Biochemist: The site on General stress protein 14 from Pseudomonas mixes greasy helical surface with acidic and basic side chains. How does an antibody cover the nonpolar parts without stranding the charges? Here are the sequences, numbered sequentially along each chain.

Target: MTDTTLILCFHPDLGRSYTNRTLLESVKDLPGIEIVDLYGAYPSDQVDTKLEVQRLLSAQRLVLQFPVQWYSTPALLKTWQDSVLTRMYYIAYESEGRHLEGLPVMLVATAGNSPESYCETGSNGFDLEQLMHPLRATAHRCQWSWHEPFQVYRANKLSVAELDMIAIRYRARIKRFQCTKLR

Starting antibody Fv: VH: EVQLVESGGGVVQPGRSLRLSCAASGFKYNDDASHWVRQAPGKGLEWVAVIGIFAPGEYYADSVKGRFTISRDNSKSTLYLQMNNLRAEDTAVYYCARLELKFSSSFDDDEEKRLYWGQGTLVTVSS VL: QSVLTQPPSVSAAPGQKVTISCSGSSSIIGDYGLSWYQQLPGTAPKLLIYDNRKRPSGIPDRFSGSKSGTSATLGITGLQTGDEADYYCGTEMDRGQNKVFGGGTKLTVL

Structure prediction before any mutation:
């Protein structure tokens, strides 16, 4: 059986996202990649918890891809956590959550501002890694294996050449991530 | 060895068409977007068009929009510029240019951009 | 006229230092990384500096770049006669308006 690296993309308007679409385009032909557009699947914000639980249980690696919105994730990502992870870890741990111990997880976070804005002296006051600590804490609680996030700055301001370069880096990073399974 | 070779230039009358080609060979690393850049005799560089590998869409300078079309054939490693309704002000040497990333192992996420240019092909539009 | 402004020419003696300026609006130069290109007579351009100050392999460290606000500078120290060329700054514009070049600066080494 081919193992699966699951990319869950939480972009509220993916069709208009130059950056997030290009990142997905760069990896969609790799063997073992499964991409899900969560906002496209759930336009009314009602996550099918049973389906998403089964999707996670079938994955060997998890990527959470999203634009940073108001220093955090888009709302649907939080809804997904509250419905899917609550079921897997508080209701059905032995049959569901237990099977995800050691799951490699990686974030792909896109932000509109420059790296200089995301620091203690910058206009946003915190770097992106600090802003992602709630997700890191979630991964720790779930006993997932945390991998360094892939961060894209200036997402609204990248030229074609800049964006292709970032996409090539992302593809290389995903290939490396696909080698992290130890089972 | 890396090479970009343009072809298809020549002398044409206003209103006519030409198709430029840029054949690429010898690339060892990942590459990204490809460009056409032109230089009128005795003048500076002018960007003409860009096409991405993963980034969607083709983009053009205002001076050529609606008349020029950039395209790529990845199976032949060839970049094209279809130039329709040519005007005297389109007279220039046309270069293709390609960026390539070389990933460095010497520091976190460091990479090197390399920019390759062809030698150019002359397009002359005159009566 | 180019949206990136460069002096049309600069000159200096061998061994000296010269700087070449490049300026534009904040919407053009402030949001994007800036590159510098060298074009020797009769040749295609060559990338000297990208992302404001980075040098590709093979470019000597006597070439340097900086950017502050809407202004950028290429510095060349230890001038050599082989540095006599045209120099262009370039940057990416707003989405849908890609890569912009300055009008160029002719460097003469006297």
């Amino acid at each position: 059986m081919t193992d699966t690296t699951l990319i869950l993309c939480f972009h509220p308007d993916l069709g208009r996202s130059y950056t997030n679409r290009t990142l997905l385009e760069s990896v969609k032909d790799l063997p073992g990649i499964e991409i899900v557009d969560l906002y496209g699947a759930y336009p009314s914000d009602q996550v099918d918890t049973k389906l998403e639980v089964q999707r996670l249980l079938s994955a060997q690696r998890l990527v959470l891809q999203f634009p940073v919105q108001w220093y955090s994730t888009p709302a649907l990502l939080k809804t997904w956590q509250d419905s899917v992870l609550t079921r897997m870890y508080y209701i059905a741990y032995e049959s569901e959550g237990r099977h995800l111990e050691g799951l490699p997880v990686m974030l792909v976070a896109t932000a509109g501002n420059s790296p200089e804005s995301y620091c203690e002296t910058g206009s946003n006051g915190f770097d992106l890694e600090q802003l992602m600590h709630p997700l890191r804490a979630t991964a720790h609680r779930c006993q997932w294996s945390w991998h360094e996030p892939f961060q894209v700055y200036r997402a609204n301001k990248l030229s074609v050449a800049e964006l292709d370069m970032i996409a090539i880096r992302y593809r290389a990073r995903i290939k490396r991530f696909q080698c992290t399974k130890l089972r | 060895e890396v090479q970009l070779v343009e072809s298809g230039g020549g002398v044409v009358q206003p209103g006519r068409s030409l198709r430029l080609s840029c054949a690429a060979s010898g690339f060892k690393y990942n590459d990204d977007a490809s460009h056409w850049v032109r230089q009128a005799p005795g003048k500076g560089l002018e960007w003409v068009a860009v096409i991405g590998i993963f980034a969607p869409g083709e983009y053009y300078a205002d001076s050529v929009k609606g008349r020029f079309t950039i395209s790529r054939d990845n199976s032949k490693s060839t970049l094209y510029l279809q130039m329709n309704n040519l005007r005297a002000e389109d007279t220039a040497v046309y270069y293709c240019a390609r960026l390539e990333l070389k990933f460095s192992s010497s520091f976190d996420d460091d990479e090197e951009k390399r920019l390759y240019w062809g030698q150019g092909t002359l397009v002359t539009v005159s009566s | 006229q180019s949206v990136l402004t460069q002096p049309p020419s600069v000159s200096a003696a061998p061994g000296q230092k010269v700087t070449i300026s490049c300026s534009g609006s904040s919407s053009i130069i402030g949001d994007y990384g800036l590159s510098w290109y060298q074009q020797l007579p009769g040749t295609a351009p060559k990338l000297l500096i990208y992302d404001n100050r980075k040098r590709p392999s093979g470019i000597p460290d006597r070439f340097s770049g900086s950017k502050s606000g809407t202004s950028a500078t290429l510095g060349i120290t230890g001038l050599q006669t082989g540095d006599e060329a045209d120099y262009y700054c370039g940057t990416e514009m707003d989405r849908g308006q890609n890569k912009v070049f300055g009008g160029g600066t002719k460097l003469t080494v006297l």

Structural biologist: All the structures and outcomes we discuss come from computation, not experiment. In the starting model, the heavy chain lies across the target helix running from V160 to A172 and reaches a second helix carrying Y18 and S26. The light chain mainly meets the target loop around K157 and S159.

Biochemist: What's the verdict on light-chain E92K?

Structural biologist: Unfavourable, with much weaker predicted binding. The glutamate rests against target S159, but the lysine mutant has no reliable pose, so its contacts can't be read. Reversing the charge near a loop bearing target R154 and K157 may be the trouble. The starting design remains the current lead.

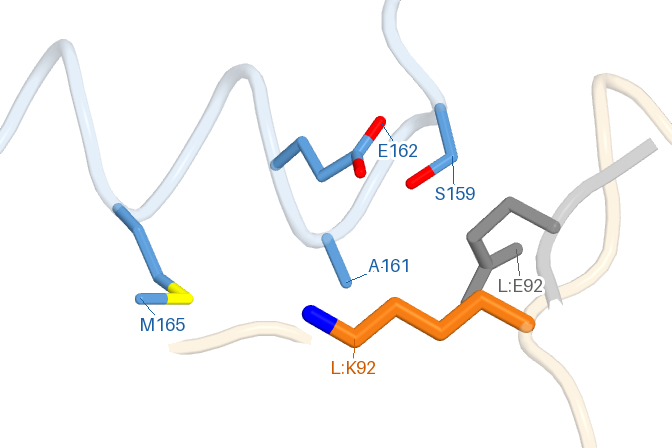
Light-chain E92K near target S159, A161, E162 and M165, with the old side chain gray, the new one orange and target residues blue. In every panel, a dashed line is a polar contact in that particular model; a bond that most other predictions lack is treated as absent in the text.

Biochemist: Relative to the current lead, would light-chain Y32H be expected to raise or lower binding?

Structural biologist: Raise it, most likely by a lot. Tyrosine leans on target K157. Histidine instead hydrogen-bonds to target R154 and E162, and packs against E162. Its ring can both donate and accept hydrogen bonds, which plausibly suits a spot between opposite charges. This mutant becomes the current lead.

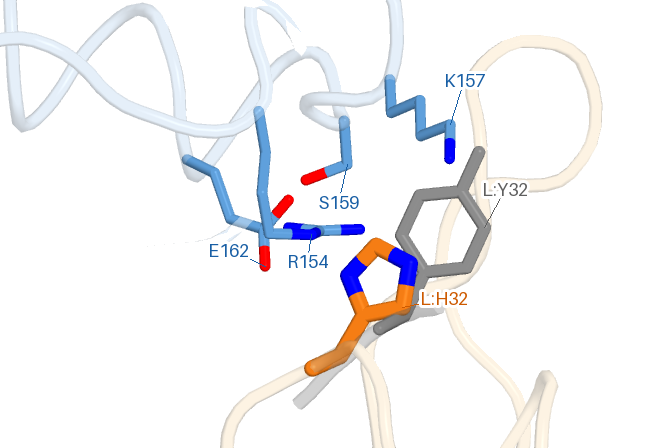
Light-chain Y32H with target R154, K157, S159 and E162.

Biochemist: Is binding lower or higher after light-chain R95D?

Structural biologist: Lower, in the prediction. Arginine lies against target Y18, while aspartate finds no lasting partner and is probably too short to reach the ring. Light-chain H32 also loses its packing with target E162, and heavy-chain K113 moves near the like charge of target R169. We keep arginine.

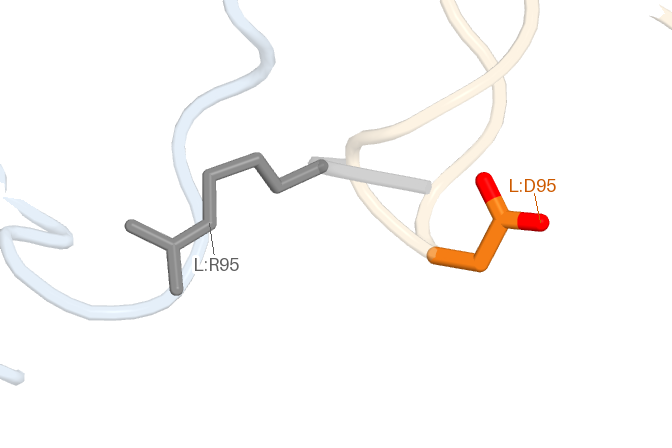
Light-chain R95D, with the old binder laid onto the new pose and no target residue close enough to draw.

Biochemist: Would heavy-chain F103L help or hurt the interaction?

Structural biologist: Help, according to the model. Phenylalanine touches target I168, R169 and A172, and leucine gives up A172. Heavy-chain D32 now meets target I168 and hydrogen-bonds to the backbone of M165, although it also approaches the negative charge of D164. Heavy-chain A33 loses its backbone hydrogen bond to that aspartate. The smaller side chain may let neighbouring loops settle better, and the change joins the current lead.

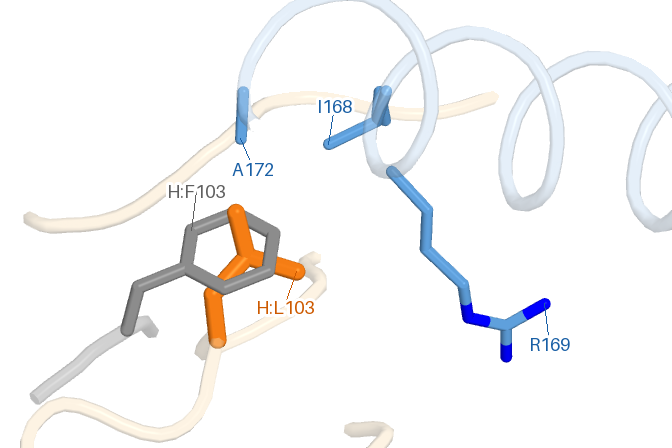
Heavy-chain F103L with target I168, R169 and A172.

Biochemist: Does heavy-chain L101F raise, lower or preserve binding?

Structural biologist: It's predicted to lower it. Both side chains cover target M165 and I168, so the ring finds no new partner. Meanwhile, heavy-chain D32 and L103 both come off I168, and D32 loses its hydrogen bond to M165. I suspect the ring's shape disturbs its neighbours. Leucine stays.

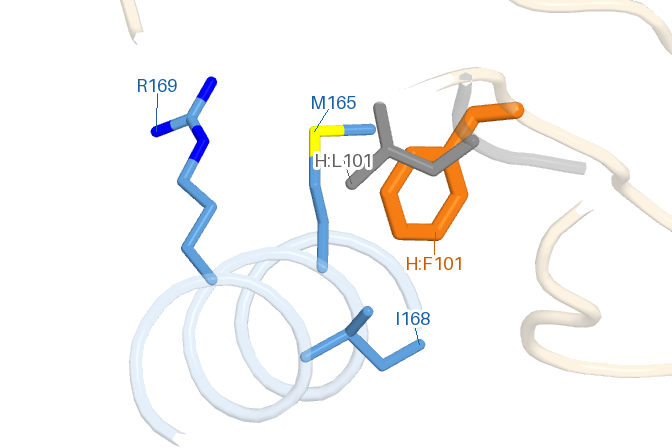
Heavy-chain L101F with target M165, I168 and R169.

Biochemist: Does heavy-chain F54L cost us anything in binding?

Structural biologist: Yes, the predicted loss is large. Phenylalanine spans both target helices, touching E25 and S26 on one and A167 and I168 on the other. Leucine keeps the backbone hydrogen bond to target D164 and the packing on A167 and I168, but loses E25 and S26. It seems too small to fill the space, and new contacts from neighbouring residues don't compensate. The current lead stands.

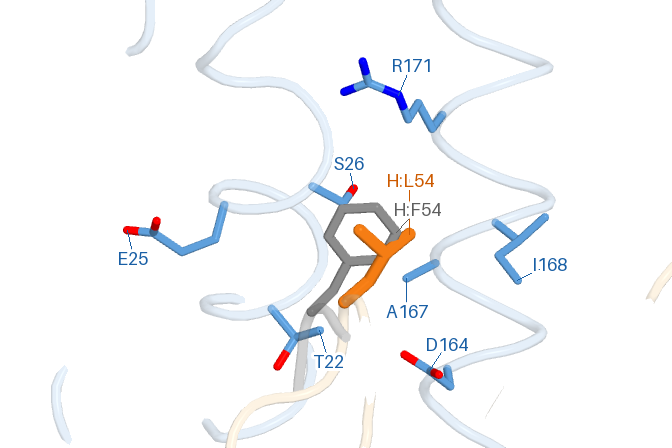
Heavy-chain F54L with target E25, S26, D164, A167 and I168.

Biochemist: What's the verdict on heavy-chain G52Y?

Structural biologist: Strongly unfavourable for computed binding. Glycine only grazes target V160 and D164. Tyrosine presses against both, and A161 too, but the antibody shifts its pose. Heavy-chain A33 leaves target A161, and heavy-chain D32 loses contacts with target D164 and M165. There is probably no room for the ring, so glycine stays.

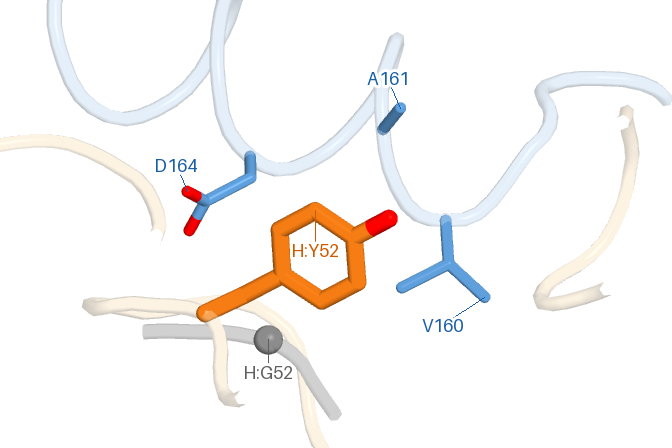
Heavy-chain G52Y with target V160, A161 and D164.

Biochemist: Would you expect heavy-chain A55V to raise or lower binding against the current lead?

Structural biologist: Raise it, most likely. Alanine touches target Y18, V160 and L163, with its backbone hydrogen-bonded to D164. Valine keeps all that and adds packing against T22 and D164, so its extra methyl groups appear to fill spare room between the helices. Heavy-chain P56 moves from target Y18 to R21, and heavy-chain D32 loses its hydrogen bond to target M165. Valine goes into the current lead.

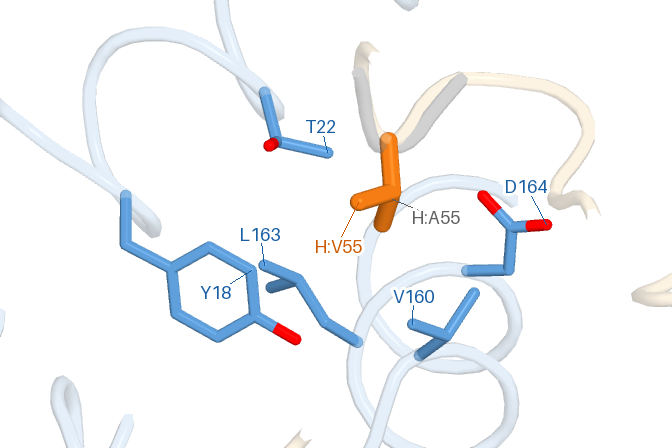
Heavy-chain A55V with target Y18, T22, V160, L163 and D164.

Biochemist: Is binding lower or higher after light-chain N98E?

Structural biologist: Neither; the prediction is essentially the same. Asparagine hydrogen-bonds to the backbone of target V160. Glutamate does too, adding a bond to the A161 backbone and packing against S159 and V160, while light-chain D31 gains a salt bridge to target R154. A carboxylate suits the free amides at the start of a helix, but the cost of shedding its water may cancel the benefit. We keep asparagine.

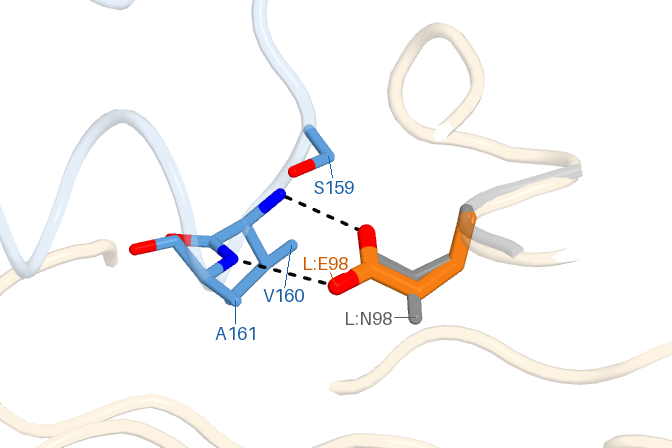
Light-chain N98E with target S159, V160 and A161.

Biochemist: Would heavy-chain L101P help or hurt?

Structural biologist: Hurt, and badly, in the model. Proline still touches target M165 and I168, yet heavy-chain N30 leaves I168 and heavy-chain D32 leaves target D164. Proline restricts the backbone and may reshape the loop. As with phenylalanine, the position keeps its partners while its neighbours lose theirs, which suggests leucine's shape matters. It stays.

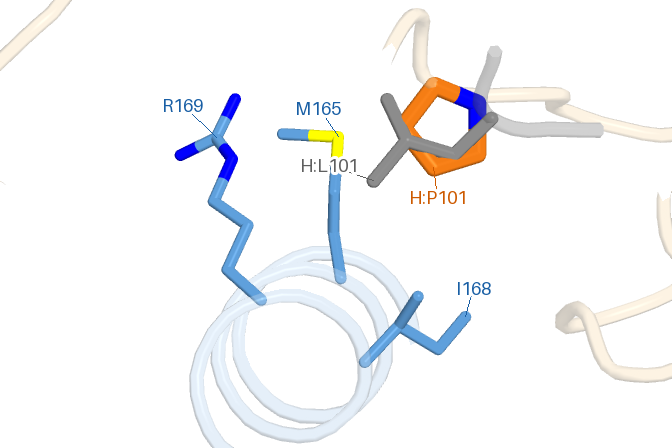
Heavy-chain L101P with target M165, I168 and R169.

Biochemist: Does light-chain E92W raise, lower or preserve binding?

Structural biologist: It lowers predicted binding sharply. In the current lead, glutamate hydrogen-bonds to target S159 and packs against S159 and E162. Tryptophan touches S159 and A161 but lacks that bond. Light-chain M93 also loses its backbone pairing with S159, and light-chain D94 leaves target K157, despite some new packing elsewhere. Taken with the lysine result, this suggests the carboxylate helps position the loop. We keep it.

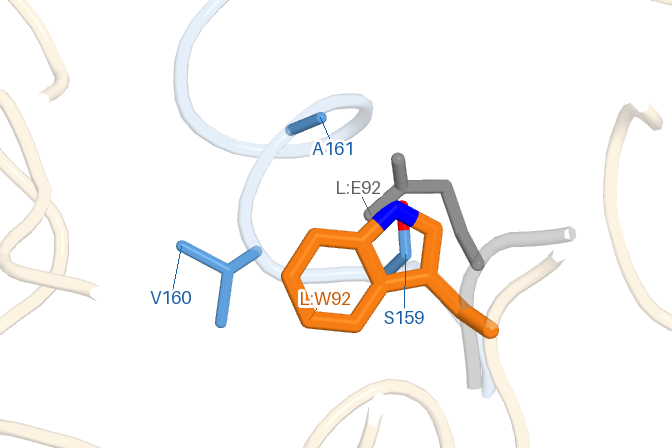
Light-chain E92W with target S159, V160 and A161, the old binder laid onto the new pose.

Biochemist: Does heavy-chain G52L cost us anything?

Structural biologist: Yes, a great deal of predicted binding. Leucine packs against target V160 and D164, which glycine hardly reaches, but heavy-chain V50, A33 and D32 lose their packing with target V160, A161 and D164, respectively. Like tyrosine, it seems to act as a wedge. Glycine remains.

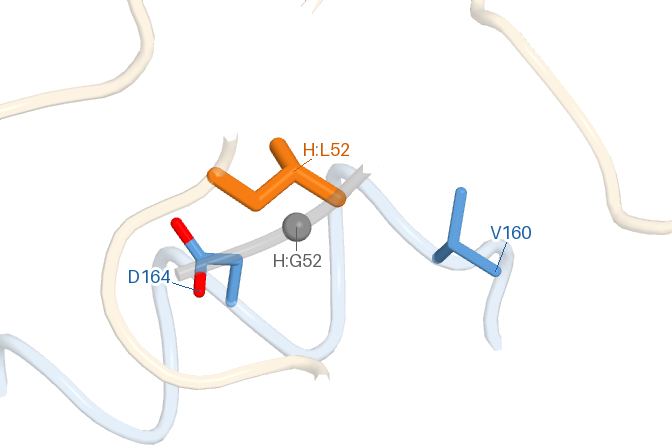
Heavy-chain G52L with target V160 and D164.

Biochemist: What's the verdict on heavy-chain F54Q?

Structural biologist: Unfavourable, with far weaker modelled binding. In the current lead, the ring touches target S26, A167 and I168. Glutamine keeps S26, A167 and the backbone bond to D164, but loses I168. Heavy-chain V55 and P56 also slip off target Y18 and R21. A flexible polar amide is probably a poor substitute for a broad nonpolar face, so phenylalanine stays.

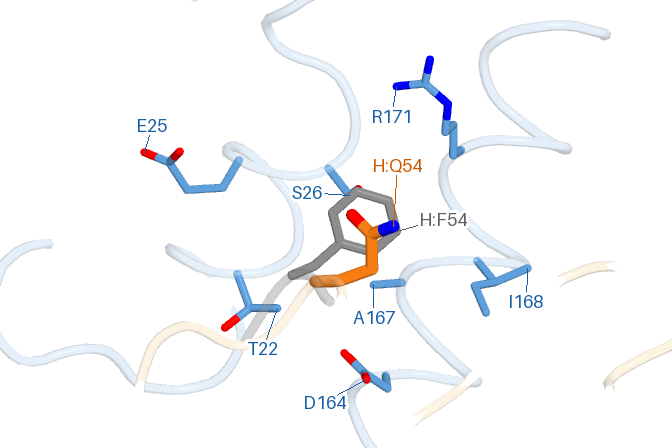
Heavy-chain F54Q with target S26, D164, A167 and I168.

Biochemist: Relative to the current lead, should heavy-chain F54V raise or lower binding?

Structural biologist: Lower it, most likely by a wide margin. Valine keeps target S26, A167 and the bond to D164, and gains T22 and E25, but it too loses I168. Heavy-chain V55 leaves T22, and heavy-chain P56 leaves target R21. No replacement here touches both S26 and I168, suggesting that the ring's span is what counts. The current lead is unchanged.

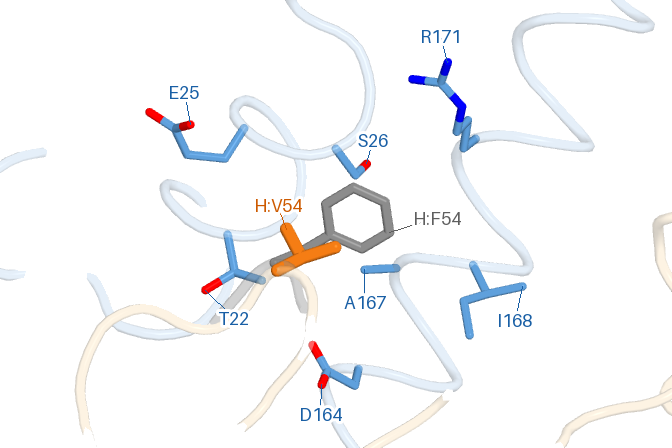
Heavy-chain F54V with target T22, E25, S26, D164, A167 and I168.

Biochemist: Which design comes out best overall?

Structural biologist: The one combining light-chain Y32H with heavy-chain F103L and A55V. It is predicted to bind far better than the start, with a confidently modelled interface.

Its sequence is: VH: EVQLVESGGGVVQPGRSLRLSCAASGFKYNDDASHWVRQAPGKGLEWVAVIGIFVPGEYYADSVKGRFTISRDNSKSTLYLQMNNLRAEDTAVYYCARLELKLSSSFDDDEEKRLYWGQGTLVTVSS VL: QSVLTQPPSVSAAPGQKVTISCSGSSSIIGDHGLSWYQQLPGTAPKLLIYDNRKRPSGIPDRFSGSKSGTSATLGITGLQTGDEADYYCGTEMDRGQNKVFGGGTKLTVL

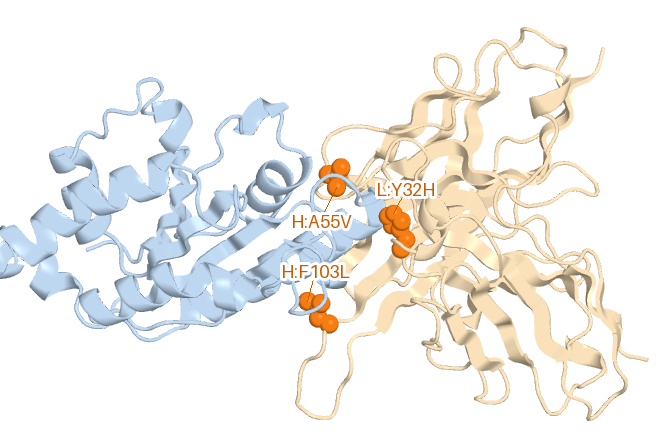
The final complex, with the target pale blue, the antibody pale orange and side chains that differ from the start as orange spheres.

Biochemist: So what does this target want from a binder?

Structural biologist: The predictions favor closely fitted nonpolar side chains on the helices. That means heavy-chain F54 spanning target S26 and I168, heavy-chain V55 filling in beside target T22 and L163, and heavy-chain L101 and L103 covering target I168. The backbone of heavy-chain residues 53 to 55 hydrogen-bonds to target D164, and glycine suits the tight spot at heavy-chain 52.

On the light chain, they favor polar partners: H32 for target E162, E92 for target S159, and the long R95 against target Y18.

They argue against bulk at heavy-chain 52, losing the ring at heavy-chain 54, phenylalanine or proline at heavy-chain 101, tryptophan at light-chain 92, and charge reversal at light-chain 92 or 95. Extra contacts alone don't ensure better predicted binding, especially when neighbouring residues lose theirs.